A nanobody against a bacterial antitoxin

The starting design was a 117-residue nanobody, set against a mostly helical face of its target, a bacterial antitoxin.

Target sequence: MTTWRRKSKGDARALIGELKDNLYYLDMVAEDGVPLATVVSKLSIDEYKRLRNAGYAFDALKRQKIADYESLKGTDLSSWAGKSTEELIDSIFDKLNMLKIKFPHVAESDKYRWNVRVENIRKRIWLLLKHVGA

Starting nanobody: QVQLVESGGGLVQAGGSLRLSCAASGITIKYFLMAWYRQDPGKQRALVARITYLRRTKYDDSVKGRFTISRDNAKNTVHLQMNSLKPEDTAVYYCNARDPLSGKDYWGQGTQVTVSS

Numbering runs sequentially along each chain, without an antibody scheme. All structures and outcomes here were computed, and none was checked by experiment.

In CDR1, Lys30 hydrogen-bonded to the backbone of target Gly133, and Tyr31 lay against target Lys130. In CDR2, Arg50 paired with target Glu31 and Asp32, while Tyr53, Leu54 and Arg56 covered target Leu129 and the helix running from Lys20 to Met28. In CDR3, Pro100, Leu101 and Ser102 sat around target Trp126 and Ser71. Each trial edited the best binder so far, called the parent.

1. The edits were p.Leu54Arg and p.Lys58Ile in CDR2. Leu54 had rested on target Lys20, Leu23 and Tyr24; Lys58 had grazed target Glu31 and Asp32. The variant was predicted to be affinity-reducing. Arg54 reached target Asp21 but left Leu23, Ile58 stayed peripheral, and binder Arg50 lost both its salt bridges. One new charge pair apparently could not repay those losses.

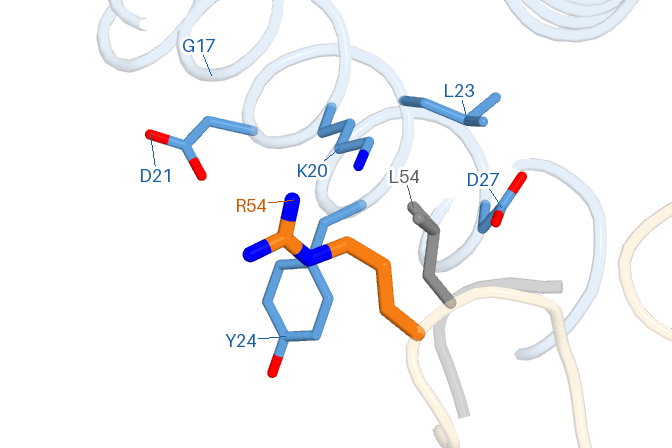
The edit p.Leu54Arg near target Lys20, Asp21 and Tyr24, with the old side chain gray, the new one orange and target residues blue. In every panel, a dashed line is a polar contact in that particular model; some don't hold up in repeat predictions, and the text doesn't count them.

2. Here p.Tyr53Lys accompanied p.Leu54Asp. Tyr53 had touched target Leu129 and hydrogen-bonded to the backbone of Ala134, beside the Leu54 patch. The model expected binding to fall sharply, though it found no reliable pose. Charging two neighbouring hydrophobic positions may have removed too much packing.

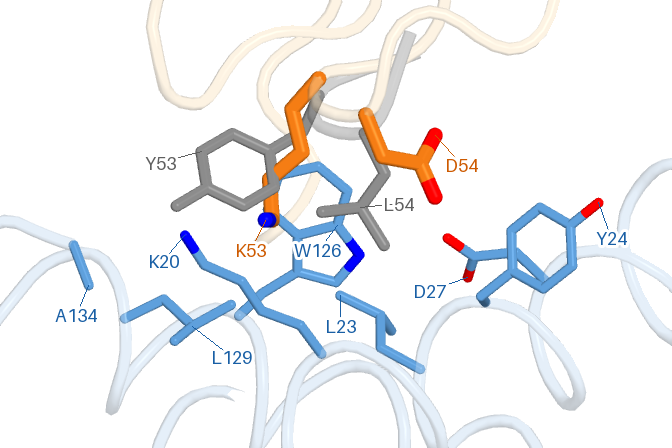
The edits p.Tyr53Lys and p.Leu54Asp near target Lys20, Leu23 and Leu129.

3. This trial combined p.Leu54Trp, at the same patch, with p.Asp99Glu in CDR3, where Asp99 had just brushed target Ser71. With these introduced, binding was predicted to weaken. Trp54 touched the same residues as leucine and Glu99 leaned on Ser71, but binder Arg50 lost target Glu31 and binder Tyr53 lost target Leu129. The added bulk perhaps displaced neighbours.

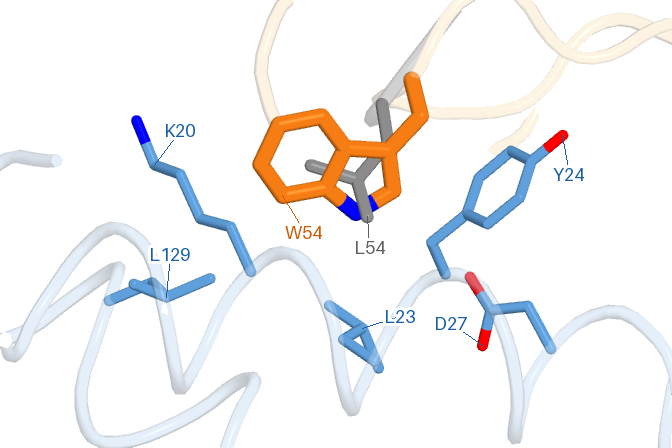
The edit p.Leu54Trp near target Lys20, Leu23 and Tyr24.

4. The edit p.Leu54Glu came with p.Leu101Ile. Leu54 had covered target Lys20, Leu23 and Tyr24, and Leu101 target Ser71, Lys123, Trp126 and Leu127. The variant was computed to be affinity-enhancing and became the parent. Glu54 formed a salt bridge with Lys20, and Ile101 kept all its partners except Lys123. Binder Leu33 gained target Trp126, binder Tyr53 gained target Leu23, and the hydrogen bond from binder Lys30 moved to target Ala134. Charge pairing and a better-seated branched side chain could both have helped.

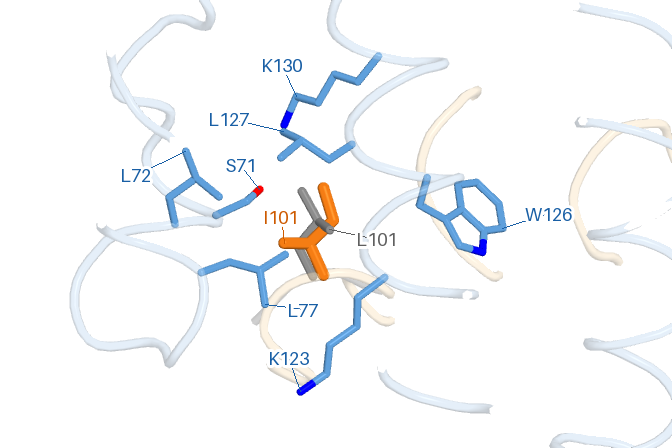
The edit p.Leu101Ile near target Ser71, Trp126 and Leu127.

5. The edits were p.Leu33Gln in CDR1 and p.Ser102Gln in CDR3, replacing residues that touched target Trp126 and Ser71, respectively. This was modelled as a strongly affinity-reducing change. Gln102 added hydrogen bonds to the target backbone at Glu70 and Lys73, but Gln33 left Trp126 and binder Lys30 lost its bond. Exposed polar contacts probably made poor substitutes for hydrophobic cover on the tryptophan.

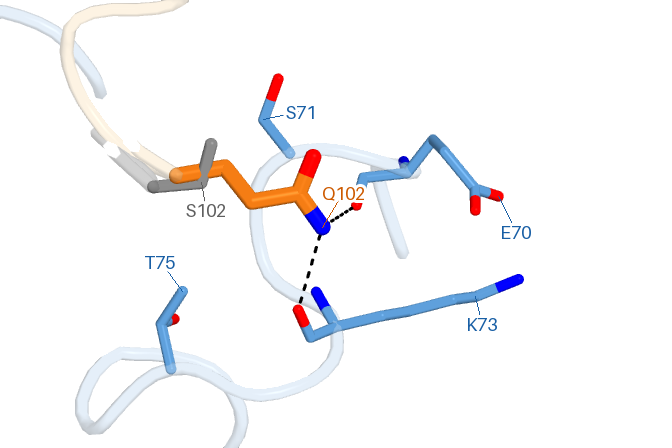
The edit p.Ser102Gln near target Glu70, Ser71, Lys73 and Thr75.

6. This trial paired p.Tyr53Leu with p.Asp99Glu. Tyr53 now spanned target Lys20, Leu23, Trp126 and Leu129 and bonded to Ala134; Asp99 hydrogen-bonded to target Ser71. The model expected binding to fall. Leu53 retained only Trp126, Glu99 touched Ser71 without the bond, and binder Glu54 lost its salt bridge. Leucine, lacking tyrosine's reach and hydroxyl, seemed unable to link the two helices.

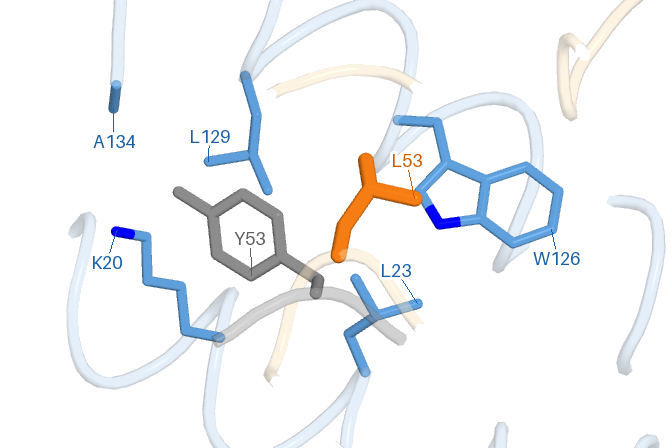
The edit p.Tyr53Leu near target Leu23, Trp126, Leu129 and Ala134.

7. The edits were p.Leu33Ile and p.Arg56Trp. Leu33 had rested on target Trp126; Arg56 had lain over target Tyr24 and Met28 and paired with Asp32. With these introduced, binding was predicted to improve, and the variant became the parent. Ile33 kept Trp126, Trp56 spread across target Tyr24, Asp27, Met28 and Asp32, and binder Thr52 gained a hydrogen bond to Asp27. The broad indole plausibly suited this surface better than a flexible charge, though Ile33 may have contributed.

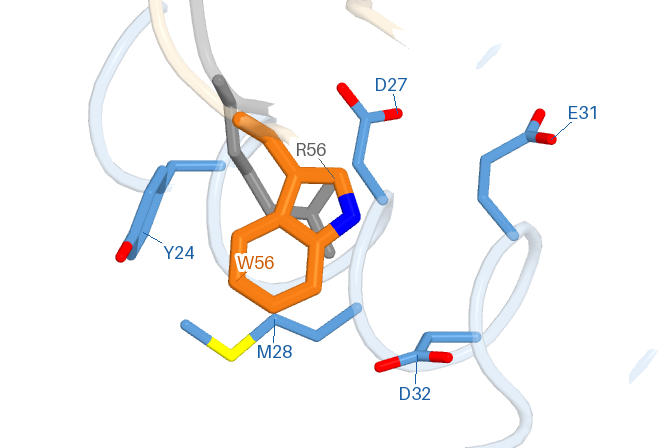
The edit p.Arg56Trp near target Tyr24, Asp27, Met28 and Asp32.

8. Here p.Phe32Tyr joined p.Ile101Ser. Phe32 had only skimmed target Trp126, while Ile101 sat against target Ser71, Trp126 and Leu127. The variant was computed to be strongly affinity-lowering, with its placement uncertain. A small polar serine would probably leave that hydrophobic spot unfilled.

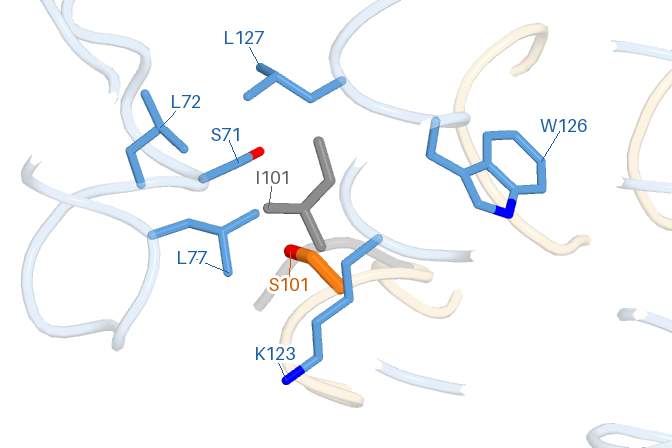
The edit p.Ile101Ser, laid onto the parent's pose, near target Ser71, Trp126 and Leu127.

9. The edits were p.Tyr31Met and p.Thr52Ser. Tyr31 had covered target Leu129 and Lys130; Thr52 had bonded to target Asp27 and packed against it and Glu31. The change was predicted to reduce affinity. Met31 kept both partners, and Ser52 kept the bond but not the packing. Threonine's methyl group or tyrosine's flat ring may have supplied a closer fit.

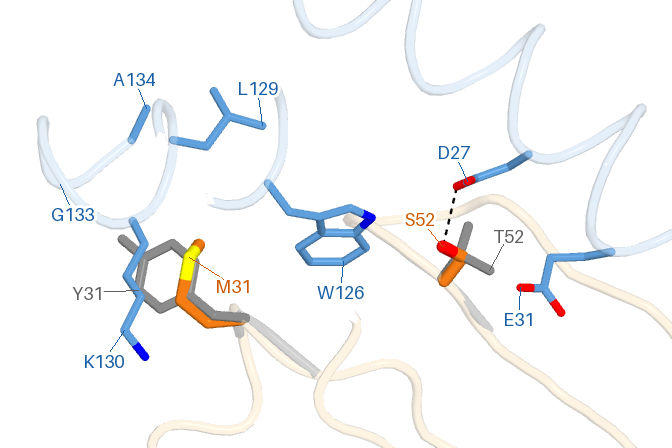
The edits p.Tyr31Met and p.Thr52Ser near target Asp27, Glu31, Leu129 and Lys130.

10. This trial combined p.Ile33Asn with p.Glu54Leu, replacing residues that touched target Trp126 and paired with target Lys20, respectively. The model expected binding to fall steeply. Asn33 hardly reached Trp126, Leu54 touched target Lys20 and Leu23 with no charge to pair, and binder Lys30 and Thr52 lost their hydrogen bonds. As in trial 5, a polar residue at 33 seemed a poor neighbour for the tryptophan.

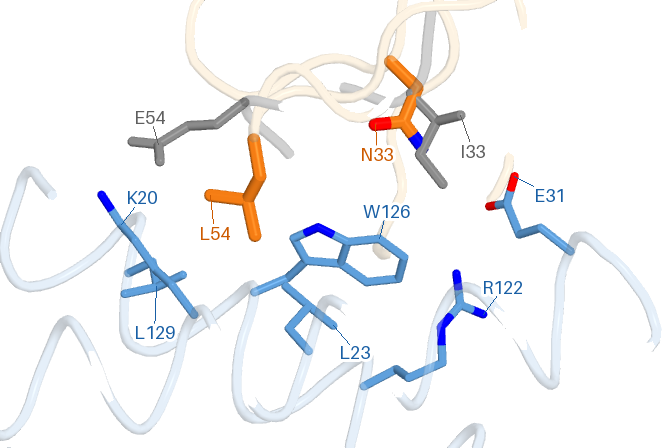
The edits p.Glu54Leu and p.Ile33Asn near target Lys20, Leu23 and Trp126.

11. The edits p.Glu54Leu and p.Trp56Arg restored two starting residues. Glu54 had paired with target Lys20, and Trp56 had covered target Tyr24, Asp27, Met28 and Asp32. With these introduced, binding was predicted to weaken greatly. Leu54 recovered its original patch and Arg56 its bridge to Asp32, but binder Ile33 left target Trp126, and binder Lys30 and Thr52 lost their bonds. The parent's pair apparently helped seat residues beyond their own.

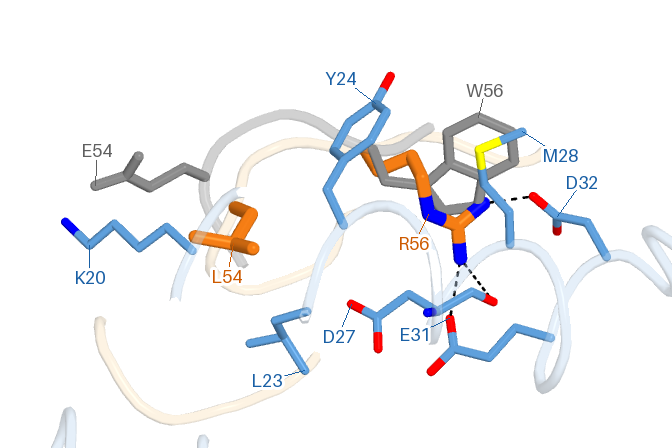
The edits p.Trp56Arg and p.Glu54Leu near target Lys20, Tyr24, Met28 and Asp32.

12. In CDR3, p.Asp99Leu accompanied p.Ser102Thr. Asp99 had hydrogen-bonded to target Ser71, which Ser102 also touched. The variant was modelled as strongly affinity-lowering, but no dependable pose emerged. Leucine's side chain cannot make that bond, and either edit might have reshaped the loop.

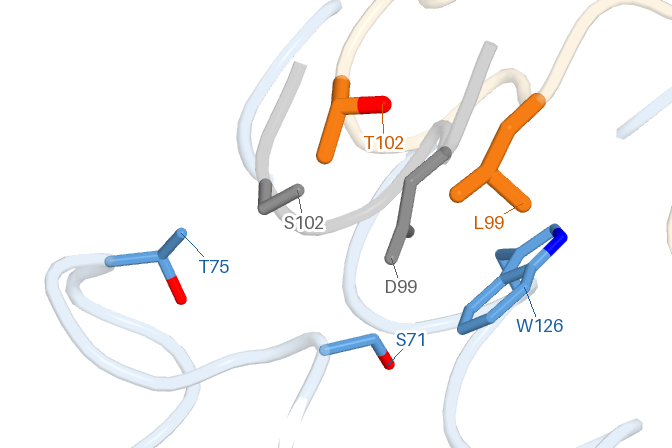
The edits p.Asp99Leu and p.Ser102Thr near target Ser71, Thr75 and Trp126.

13. The edits were p.Ile101Phe and p.Ser102His. Both old residues had touched target Ser71, and Ile101 also Trp126 and Leu127. This was predicted to be a strongly affinity-reducing change. Phe101 left Ser71 and reached target Leu72 and Leu77, His102 bonded to the target backbone at Ser71 and Lys73, and binder Asp99 lost its hydrogen bond. Despite the added contacts, two rings may have crowded the loop.

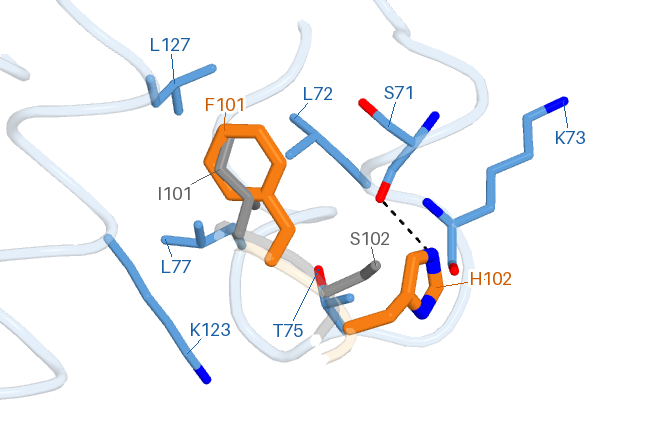
The edits p.Ile101Phe and p.Ser102His near target Ser71, Leu72, Lys73 and Leu77.

14. Here p.Tyr53Leu came with p.Asp99Asn. Tyr53 had linked the target helices bearing Leu23 and Trp126, and Asp99 had bonded to target Ser71. The model expected a large fall in binding and could not place the binder with confidence. Lost tyrosine packing was a plausible cause, as in trial 6, possibly compounded by removing aspartate's charge.

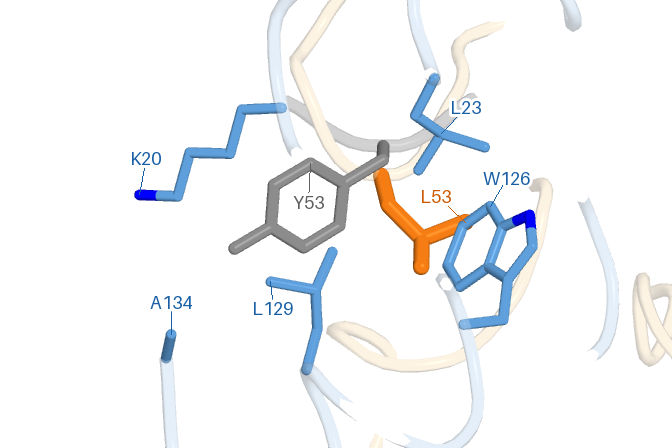
The edit p.Tyr53Leu, laid onto the parent's pose, near target Leu23, Trp126 and Leu129.

15. This trial paired p.Tyr31Gln with p.Glu54Tyr. Tyr31 had rested on target Leu129 and Lys130, and Glu54 had paired with target Lys20. With these introduced, binding was predicted to weaken markedly. Gln31 hydrogen-bonded to Lys130 but left Leu129, while Tyr54 found no lasting partner. One hydrogen bond probably could not replace both hydrophobic packing and a salt bridge.

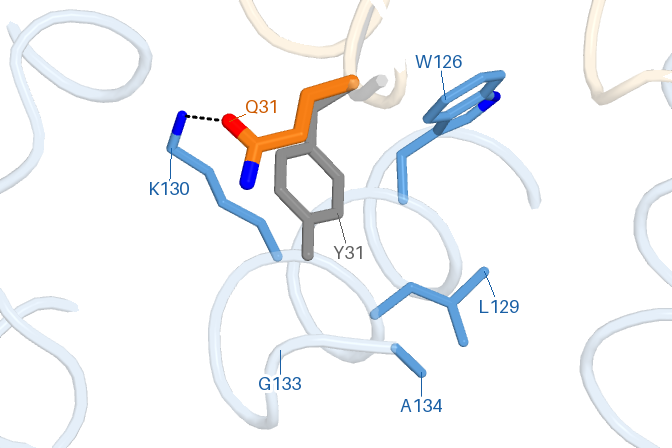
The edit p.Tyr31Gln near target Leu129 and Lys130.

16. The edits were p.Arg55Gly and p.Trp56Arg in CDR2. Arg55 had paired with target Asp21 and lain against Tyr24, next to the Trp56 patch. The variant was computed to be strongly affinity-lowering. Gly55 made no stable contact; Arg56 bridged to target Asp27 and Asp32 but left Met28, and binder Thr52 lost Asp27. The new salt bridges apparently did not offset the uncovered helix surface.

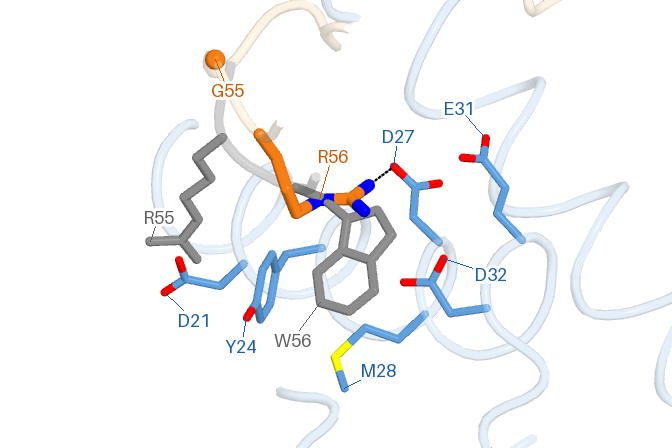
The edits p.Trp56Arg and p.Arg55Gly near target Asp21, Tyr24, Asp27 and Met28.

17. Here p.Arg55Gly joined p.Pro100Gln. Arg55 had held target Asp21 and Tyr24, and Pro100 had sat on target Trp126. The change was predicted to reduce affinity greatly. Gly55 again lacked a partner, and Gln100 kept Trp126. Binder Tyr31 and Arg50 gained contacts, but binder Ile33 lost Trp126 and binder Thr52 lost target Asp27. Both edits may have loosened their loops, since glycine adds flexibility and proline restrains it.

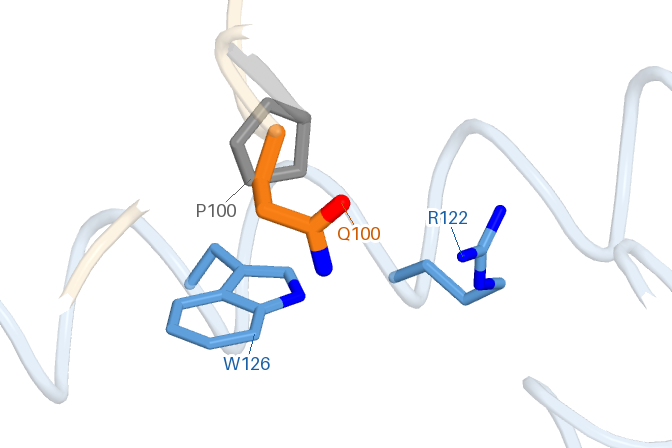
The edit p.Pro100Gln near target Arg122 and Trp126.

18. The edits were p.Tyr31Leu and p.Ile101Leu. Tyr31 had covered target Leu129 and Lys130, and Ile101 target Ser71, Trp126 and Leu127. The model expected binding to fall sharply. Leu31 kept only Lys130, Leu101 regained target Lys123, and binder Lys58 bonded to the backbone of target Glu31. Losing Leu129 may have mattered, but the contacts did not explain so large a drop.

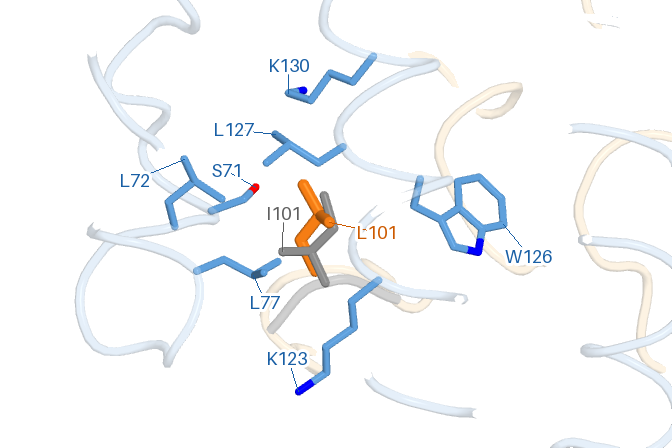
The edit p.Ile101Leu near target Ser71, Lys123, Trp126 and Leu127.

The best design was the parent from trial 7, carrying p.Leu33Ile, p.Leu54Glu, p.Arg56Trp and p.Leu101Ile. It was predicted to bind far better than the start, with a confidently modelled interface.

Final nanobody: QVQLVESGGGLVQAGGSLRLSCAASGITIKYFIMAWYRQDPGKQRALVARITYERWTKYDDSVKGRFTISRDNAKNTVHLQMNSLKPEDTAVYYCNARDPISGKDYWGQGTQVTVSS

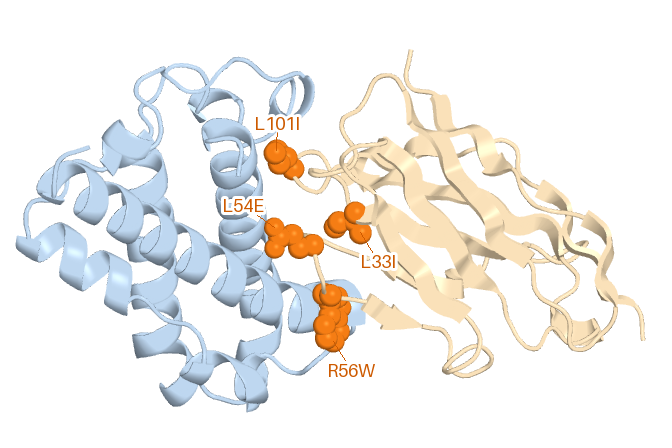
The final complex, with the target pale blue, the binder pale orange and side chains that differ from the start as orange spheres.

Because edits came in pairs, the preference at any one position remained an inference. The predictions favored hydrophobic cover around target Trp126, from binder Ile33, Pro100 and Ile101. They favored tyrosine at binder 53, spanning both helices, and at binder 31, over target Leu129 and Lys130. Along the target helix from Lys20 to Asp32, they favored an acid at binder 54 for Lys20, arginine at 55 for Asp21, threonine at 52 for Asp27, and tryptophan at 56 over Tyr24 and Met28. Beside target Ser71, they favored the short binder residues Asp99 and Ser102.

The predictions disfavored variants with polar residues at binder 33, serine or phenylalanine at 101, larger residues at 102, glycine at 55, or either interface tyrosine replaced. New hydrogen bonds and salt bridges generally failed to pay when established packing was lost with them.